Client: The target is an enzyme related to lactoylglutathione lyase.

Target sequence: MTTTSITVQSIFASAAVSNFDEALIWYEKLMGRPADSKPIPGMAQWRNMSGAGLQVWKDDERAGNGIITIVVPELEVELERLSRQGLQLANKIEGDFGRVAQIFDCEGNRINLAEPPKRSANS

Starting nanobody, numbered sequentially along its chain: EVQLVESGGGLVQPGRSLTLSCAASGFIISINAVGWYRQAPGKQRELVAAIAGGTIVYADSVKGRFTISRDNAKNSIYLQMNSLRPEDTALYYCAAIDLESDARYWGQGTQVTVSS

A model of the two together, with the target as the first chain:
């Protein structure tokens, strides 16, 4: 019997960087914990986040061209934590759609931290 | 069952070239980490070259002489070894890491001997 939609086991988002050692420090601050594994030199990953993972790769050709959206329940909690880690907000946008903050890593990869509107959204 | 089968080793003179091959079964190389390690007598196993996604790494001792590549259609990886030196003599292992589980697999190895 064939399924009617994709059966997903896991999804990994990837950020390419050129200076891996510097990027690893930055992404460990972003994630608030060390990488779960570093399978080969120049690669790090965080796994088991609601069926998703994040990978950071040394890839000079693709460095800085990534866009990753991380959906969080409480954006201000995350921004306050990141501020204590020394990470700087580049932009913050709010509206009926919710809240989004943009943070760029040292390579120019864009990280969107997004908080969807709460259950009682008003127009 | 994951199997990694190396081939292409042999005895060669210094300055010559060899190409090692590793065919993988039960394991998709295109979405995981794969590479070559070597172990000379009396030494610890060391990384030679690895590839994962867009990342390629080499040990300093082989940079400019060795090239790792993969052929996703054949589910195989290769190590082109140029300008071989006696210190490259070792048992060369294909290695694979499943990025989802972190499980690591090894082949049985192929001997490379560089001697006059």
């Amino acid at each position: 019997m064939t399924t009617t939609s994709i059966t997903v086991q896991s999804i990994f988002a990837s950020a390419a960087v050129s200076n891996f050692d510097e990027a690893l420090i930055w992404y460990e601050k972003l994630m608030g914990r060390p990488a779960d594994s570093k399978p080969i030199p120049g690669m790090a990953q965080w796994r088991n986040m609601s069926g998703a993972g994040l990978q950071v790769w040394k890839d000079d050709e693709r460095a800085g061209n990534g866009i990753i959206t991380i959906v969080v329940p409480e954006l201000e909690v995350e921004l306050e934590r990141l501020s204590r880690q020394g990470l700087q907000l580049a932009n913050k946008i709010e509206g009926d759609f919710g809240r989004v903050a943009q943070i760029f890593d040292c390579e120019g990869n864009r990280i969107n931290l997004a908080e969807p509107p709460k259950r009682s959204a008003n127009s | 069952e994951v199997q990694l089968v190396e081939s292409g080793g042999g005895l060669v003179q210094p300055g010559r070239s060899l190409t090692l091959s590793c065919a993988a079964s039960g394991f998709i190389i295109s979405i995981n980490a794969v590479g070559w390690y070597r172990q000379a007598p009396g030494k610890q196993r060391e990384l030679v070259a690895a590839i994962a996604g867009g990342t390629i790494v080499y040990a300093d001792s082989v940079k400019g002489r060795f090239t790792i590549s993969r052929d996703n259609a054949k589910n195989s990886i290769y190590l082109q070894m140029n300008s071989l030196r006696p210190e490259d003599t070792a048992l060369y292992y294909c290695a694979a890491i499943d990025l989802e589980s972190d499980a690591r697999y090894w082949g049985q190895g192929t001997q490379v001997t560089v001697s006059s």

Consultant: All structures and binding outcomes here are computer predictions, not measurements.

Client: What happens with histidine in place of the binder's Asp102, in CDR3?

Consultant: The design ranks far worse than the starting nanobody, our reference. Asp102 hydrogen-bonds to the target's Ser37 and Gln45 and forms a salt bridge with its Arg47. The histidine design has no reliable pose, but losing the negative charge beside that arginine is a plausible cost.

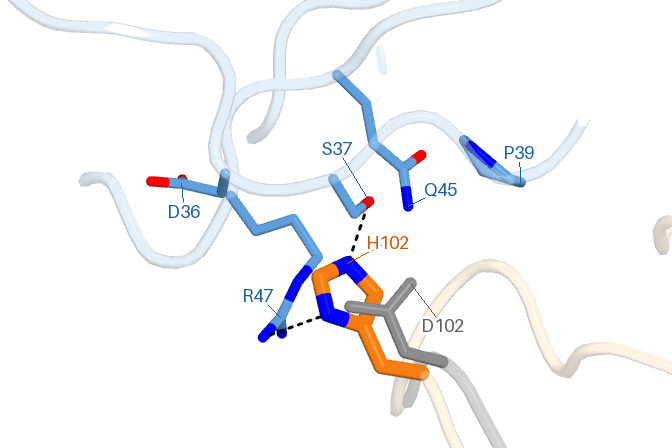
Histidine in place of Asp102 near target Ser37, Gln45 and Arg47, with the old side chain gray, the new one orange and target residues blue. These views use one predicted model apiece and draw its polar contacts as dashes; a bond that most other predictions lack is treated as absent in the text.

Client: And leucine in place of Asp102?

Consultant: Predicted binding is reduced. The binder's placement is uncertain, though a leucine side chain can supply neither the hydrogen bonds nor the charge of aspartate. Asp102 stays.

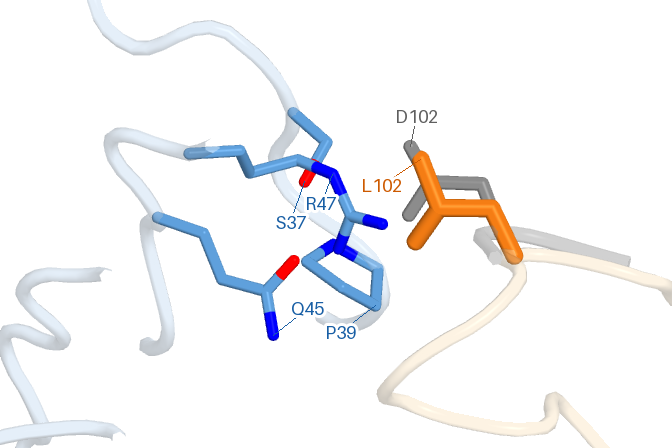
Leucine in place of Asp102, with target Ser37, Pro39, Gln45 and Arg47.

Client: How about phenylalanine in place of Thr55, in CDR2, with asparagine in place of Glu100, in CDR3?

Consultant: The pair underperforms in silico and is dropped. Thr55 rests against target Gly42 and Lys58, hydrogen-bonding to the latter's backbone, while Glu100 hydrogen-bonds to target Gln9 and Ser10. Either substitution could disturb these polar contacts, but there is no dependable pose to check.

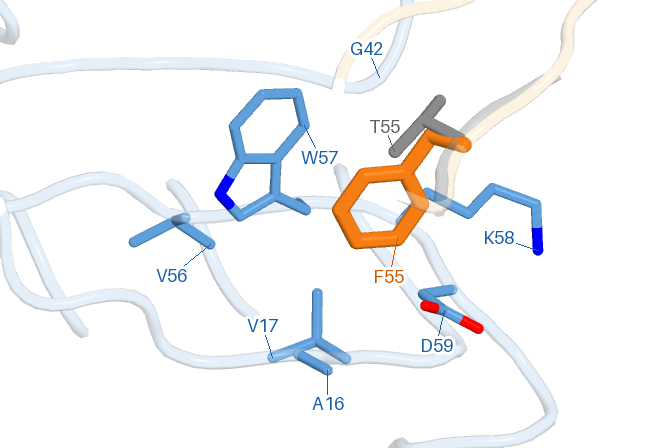
Phenylalanine in place of Thr55, overlaid on the reference pose near target Gly42, Trp57 and Lys58.

Client: What about tyrosine in place of Gly53 and leucine in place of Thr55, both in CDR2?

Consultant: This design ranks better and becomes the reference. Gly53 only grazes target Trp57, whereas tyrosine lies against Met43, Gln55 and Trp57 and hydrogen-bonds to Gln55. Leu55 gives up target Lys58, keeps Gly42 and adds Ile40 and Trp57, and the binder's Ala52 now reaches target Met43. Covering this largely nonpolar patch probably outweighs Asp102 losing its hydrogen bond to target Gln45 and its salt bridge to Arg47. The credit belongs to the pair.

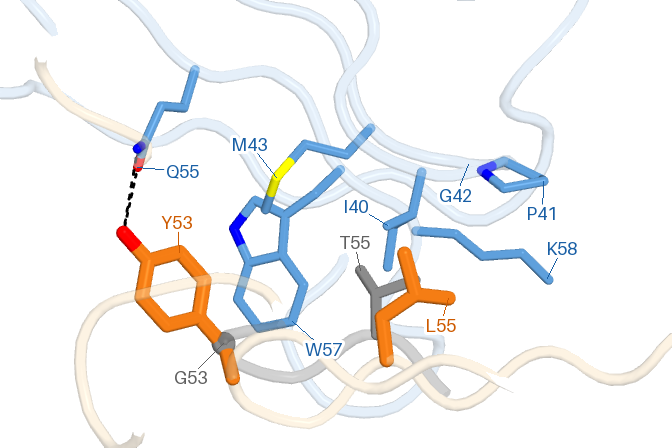
Tyrosine in place of Gly53 and leucine in place of Thr55, with target Ile40, Met43, Gln55 and Trp57.

Client: Suppose we have threonine in place of Leu55 and glutamate in place of Asp98, in CDR3?

Consultant: That is computed to be unfavorable, so the reference holds. Threonine recovers the hydrogen bond to the target's Lys58 backbone but loses Trp57, and binder Ala52 parts from target Met43. Neither acid at position 98 makes a lasting contact, which suggests that the lost packing matters more.

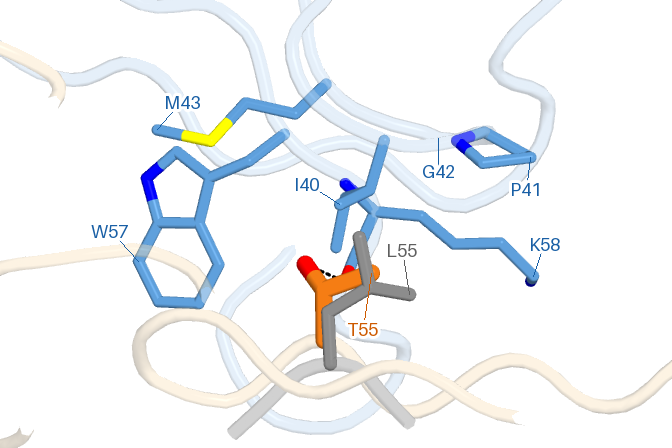
Threonine in place of Leu55, with target Ile40, Gly42, Trp57 and Lys58.

Client: And aspartate in place of Leu99 with proline in place of Asp102, both in CDR3?

Consultant: Predicted binding is sharply reduced, and neither is kept. Leu99 sits against target Pro39, Met43 and Gln45, with a backbone hydrogen bond to Gln45, while Asp102 now only brushes Ser37 and Arg47. No trustworthy pose emerges. A charge on a greasy surface could be costly, as could proline's constraint on the loop.

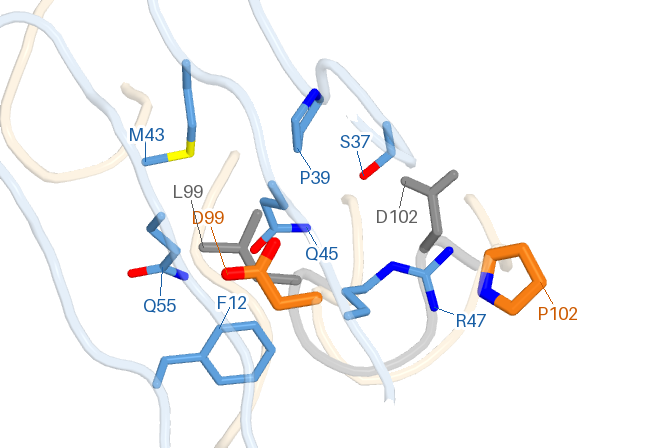
Aspartate in place of Leu99 and proline in place of Asp102, overlaid on the reference pose near target Pro39, Met43, Gln45 and Arg47.

Client: What does leucine in place of Val57, in CDR2, do?

Consultant: It ranks far worse, so valine stays. The binder's Val57 leans on target Pro41, and with leucine the complex cannot be placed with confidence. The longer side chain may not fit against the rigid proline ring.

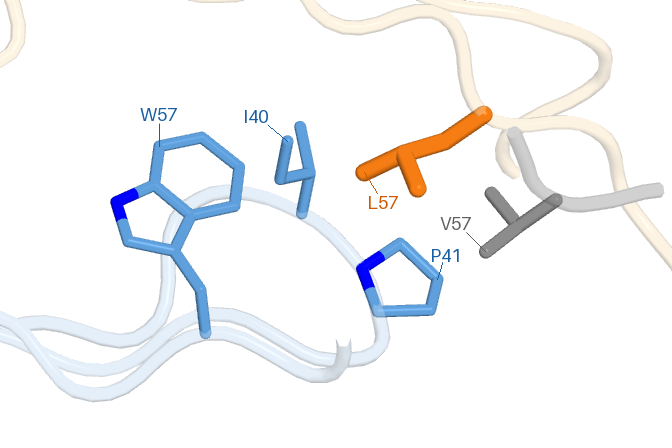
Leucine in place of the binder's Val57, with target Ile40, Pro41 and Trp57.

Client: How do methionine in place of Tyr53 and lysine in place of Glu100 fare?

Consultant: Together they are expected to reduce affinity and are set aside. Methionine keeps target Trp57 but loses Met43 and Gln55. Lysine touches target Ser10 and makes a backbone hydrogen bond to Arg47, yet lacks glutamate's hydrogen bonds to Gln9 and Ser10 and its packing against Gln9 and Phe12. Either set of losses could be responsible.

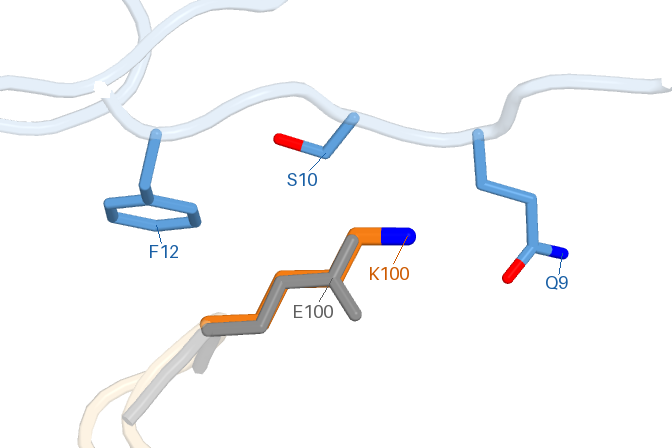
Lysine in place of Glu100, with target Gln9, Ser10 and Phe12.

Client: What of valine in place of Leu55, with leucine in place of Ile97, in CDR3?

Consultant: The design falls far below the reference. Leu55 covers target Ile40, Gly42 and Trp57, and Ile97 meets target Pro39. The new pose is too uncertain to read. Both substitutions remain hydrophobic, so length or branching probably matters at one or both positions.

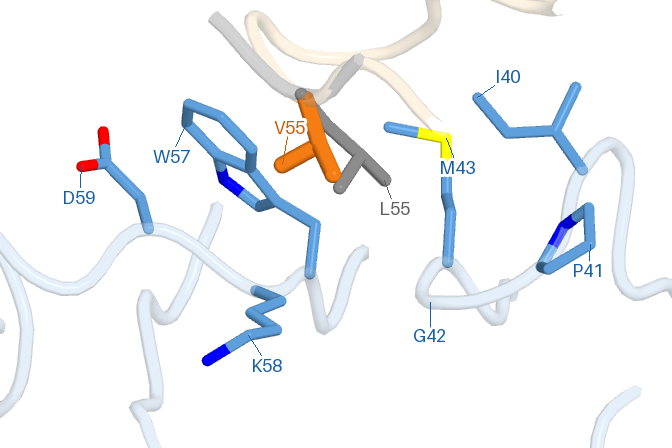
Valine in place of Leu55, overlaid on the reference pose near target Ile40, Gly42 and Trp57.

Client: And serine in place of Ala52, in CDR2, with valine in place of Glu100?

Consultant: This ranks worse and is not carried forward. Alanine nestles against target Ile40 and Met43, which the more polar serine hardly reaches. Valine retains target Phe12, but its side chain cannot hydrogen-bond to Gln9 or Ser10. The binder's Tyr53 also loses its hold on target Gln55, so the cost may be spread over both loops.

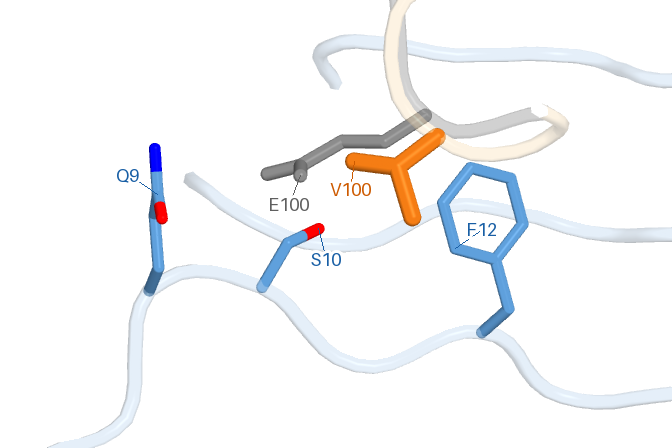
Valine in place of Glu100, with target Gln9, Ser10 and Phe12.

Client: What about valine in place of Tyr53 and glutamate in place of Ser101, in CDR3?

Consultant: They underperform the reference in silico. Valine reaches only target Trp57, giving up Met43 and Gln55, and glutamate, like serine, just skims target Arg47. Binder Asp102 gains packing against that arginine, while Ala52 loses target Met43. As with methionine, touching Trp57 alone seems a poor substitute for tyrosine's ring and hydroxyl, though neither design isolates position 53.

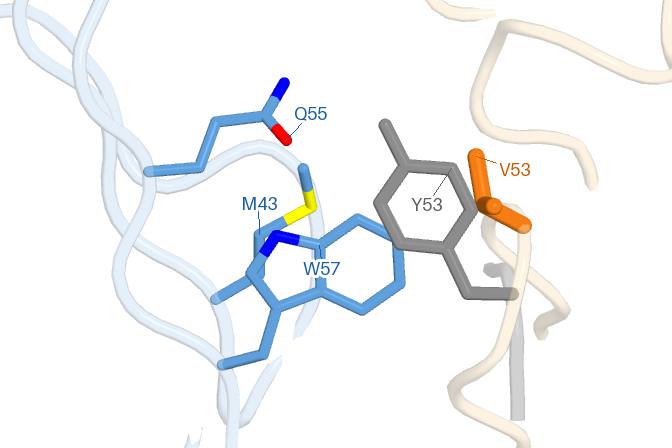
Valine in place of Tyr53, with target Met43, Gln55 and Trp57.

Client: How does threonine in place of Leu99 do?

Consultant: It is computed to be strongly unfavorable, and leucine remains. The design has no convincing pose. Threonine is shorter and more polar, so it probably cannot reproduce leucine's packing against target Pro39, Met43 and Gln45.

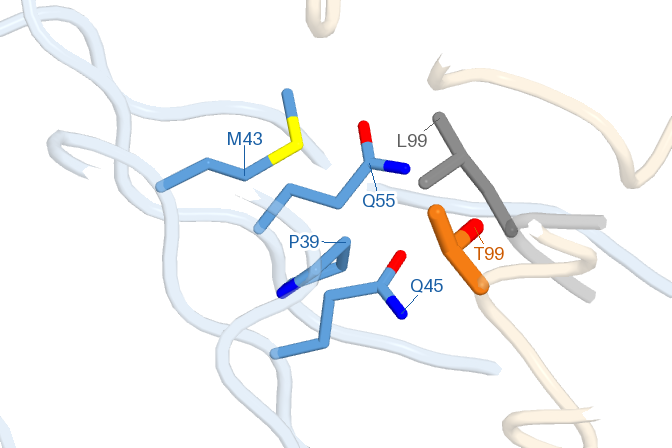
Threonine in place of Leu99, overlaid on the reference pose near target Pro39, Met43 and Gln45.

Client: And arginine in place of Gly54, in CDR2?

Consultant: Predicted binding is improved, and Arg54 joins Tyr53 and Leu55 in the new reference. Glycine scarcely meets target Trp57. Arginine lies along Trp57 and Glu61 and forms salt bridges with the target's Asp59 and Glu61. It also approaches the like-charged target Arg62, but the added packing and acidic partners apparently outweigh any repulsion.

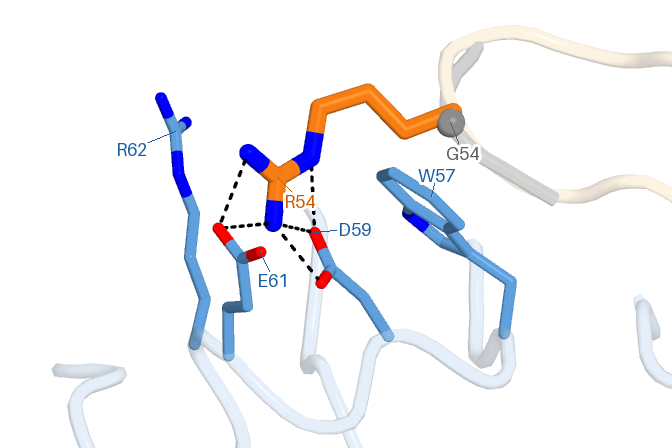
Arginine in place of Gly54, with target Trp57, Asp59, Glu61 and Arg62.

Client: What follows from lysine in place of Ile51, in CDR2, and tyrosine in place of Ser101?

Consultant: The design ranks worse, leaving the reference as it is. Either residue at 51 only grazes target Ile40, and Tyr101 adds a hydrogen bond to target Gln9. Binder Ala52 and Leu99 gain target Trp57, but Ala52 loses Ile40 and Met43, and Tyr53 loses Met43 too. That rearranged packing may cost more than the new contacts provide.

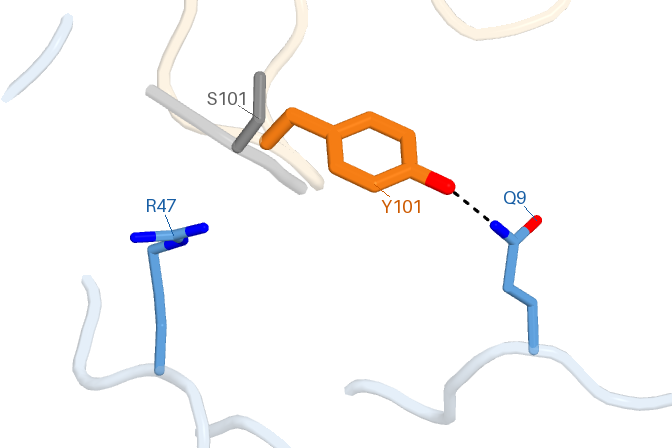
Tyrosine in place of Ser101, with target Gln9 and Arg47.

Client: What about glutamate in place of Asp98 by itself?

Consultant: Predicted binding is essentially unchanged, and Asp98 stays. Neither side chain engages the target steadily. This supports the inference that threonine at 55 causes the decline when the two are paired, although the reference differs.

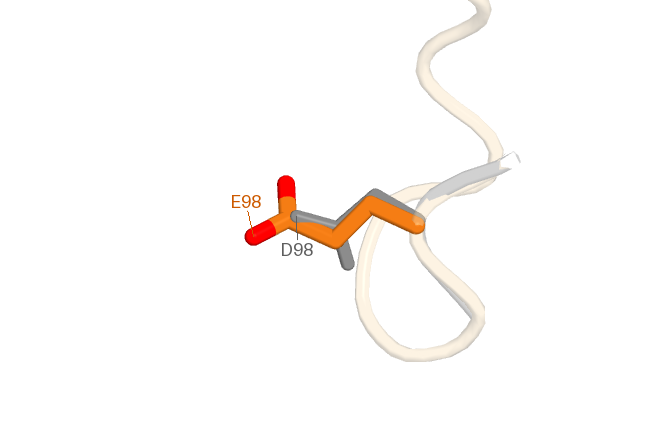
Glutamate in place of Asp98, with no target residue near enough to draw.

Client: And lysine in place of Arg54 with tyrosine in place of Leu99?

Consultant: The combination is expected to reduce affinity greatly and is dropped. Lysine keeps the salt bridges to target Asp59 and Glu61 but not arginine's packing. Tyr99 keeps target Pro39 and Met43 and trades packing against Gln45 for Trp57. Binder Ala52 and Tyr53 lose target Met43, and Tyr53 loses its hydrogen bond to Gln55. The larger ring may unsettle CDR2, but lysine's share cannot be separated out.

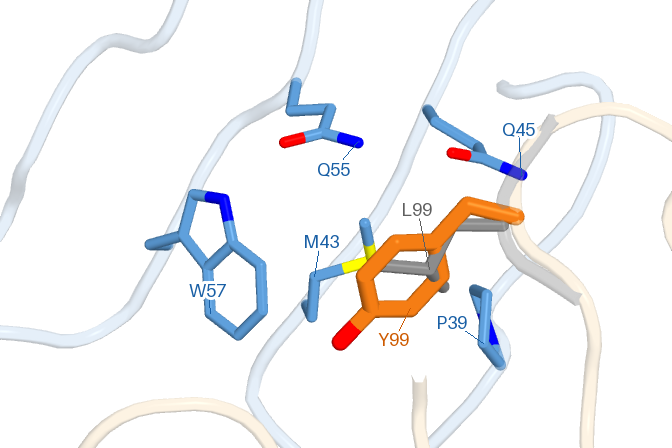
Tyrosine in place of Leu99, with target Pro39, Met43, Gln45 and Trp57.

Client: How about phenylalanine in place of Ala50, in CDR2, with threonine in place of Leu99?

Consultant: That ranks far below the reference. Phenylalanine contacts target Ile40, just as alanine does. Threonine preserves the backbone hydrogen bond to target Gln45 but none of leucine's packing, and binder Ala52 and Tyr53 again lose target Met43. Threonine alone is very unfavorable in an earlier design, so it may suffice to explain this result.

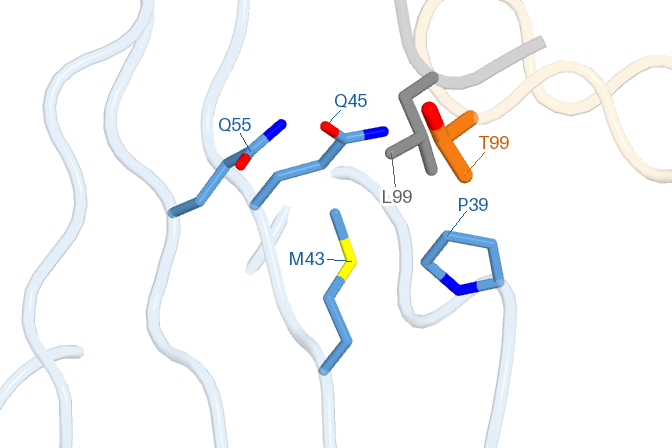
Threonine in place of Leu99, with target Pro39, Met43, Gln45 and Gln55.

Client: What does tyrosine in place of Leu55 do?

Consultant: It underperforms by a wide margin in silico, so leucine stays. Tyrosine keeps leucine's partners, adds target Pro41 and Lys58, and hydrogen-bonds to the Pro41 backbone. Binder Asp102 even regains its bonds to target Gln45 and Arg47. However, Ala52 loses target Ile40 and Met43, and Arg54 no longer packs against target Glu61. The ring may displace its neighbors, but the contacts do not readily explain so large a drop.

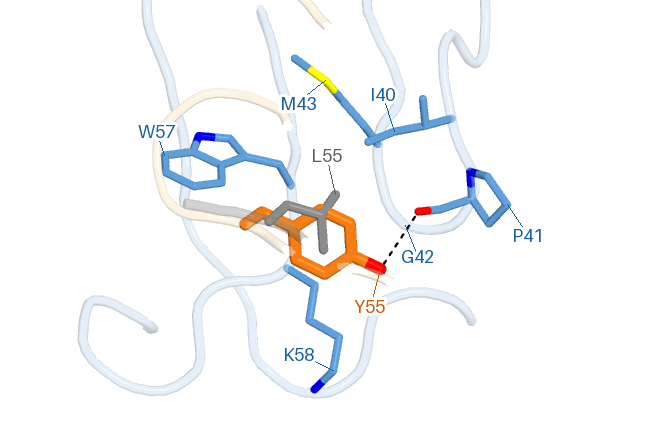
Tyrosine in place of Leu55, with target Ile40, Pro41, Gly42, Trp57 and Lys58.

Client: And histidine in place of Glu100?

Consultant: Predicted binding is reduced, and glutamate is retained. Histidine keeps the hydrogen bond to target Ser10 and the backbone bond to Arg47, but loses the hydrogen bond to Gln9 and the contact with Phe12. Binder Arg54 also slips off target Trp57. A flexible carboxylate seems better suited to bridging these polar side chains.

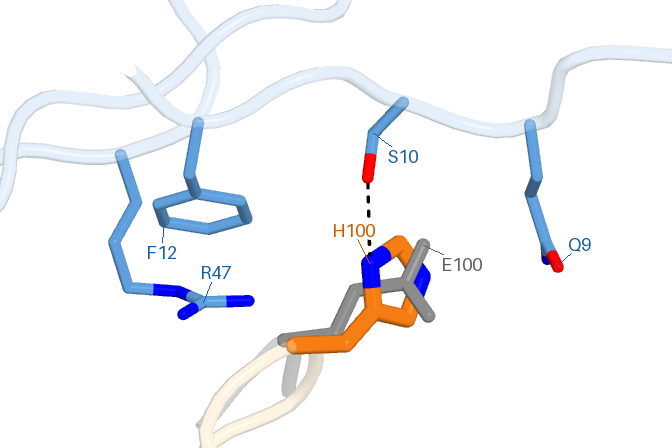
Histidine in place of Glu100, with target Gln9, Ser10, Phe12 and Arg47.

Client: Which design is best overall?

Consultant: The one with tyrosine in place of Gly53, arginine in place of Gly54 and leucine in place of Thr55. It ranks far better than the start, and its interface is predicted with moderate confidence.

Its sequence: EVQLVESGGGLVQPGRSLTLSCAASGFIISINAVGWYRQAPGKQRELVAAIAYRLIVYADSVKGRFTISRDNAKNSIYLQMNSLRPEDTALYYCAAIDLESDARYWGQGTQVTVSS

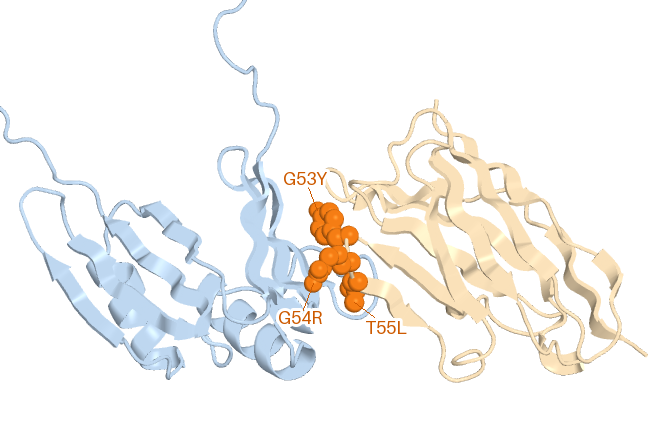
The whole final complex, with the target pale blue, the binder pale orange and the side chains that differ from the start as orange spheres.

Client: So what does this target want from a binder?

Consultant: The predictions favor closely fitted nonpolar side chains over the target's stretch from Pro39 to Met43 and its Trp57. On the binder, that means a small Ala52 alongside Leu55, Val57 and Leu99, supported by Ala50, Ile97 and framework Leu47. Around this core they favor residues that combine packing with a polar bond: Tyr53 toward target Gln55, Arg54 toward target Asp59 and Glu61, and Glu100 toward target Gln9 and Ser10. The binder's Asp102 matters in the starting design, though its contacts later fade, and position 98 accepts either acid.

They argue against short polar residues at binder position 99, leucine at 57, tyrosine at 55 and giving up Glu100's hydrogen bonds. Extra contacts are no guarantee of better predicted binding, since designs that pull Ala52 or Tyr53 away from the target's Met43 consistently rank worse, whatever they gain elsewhere.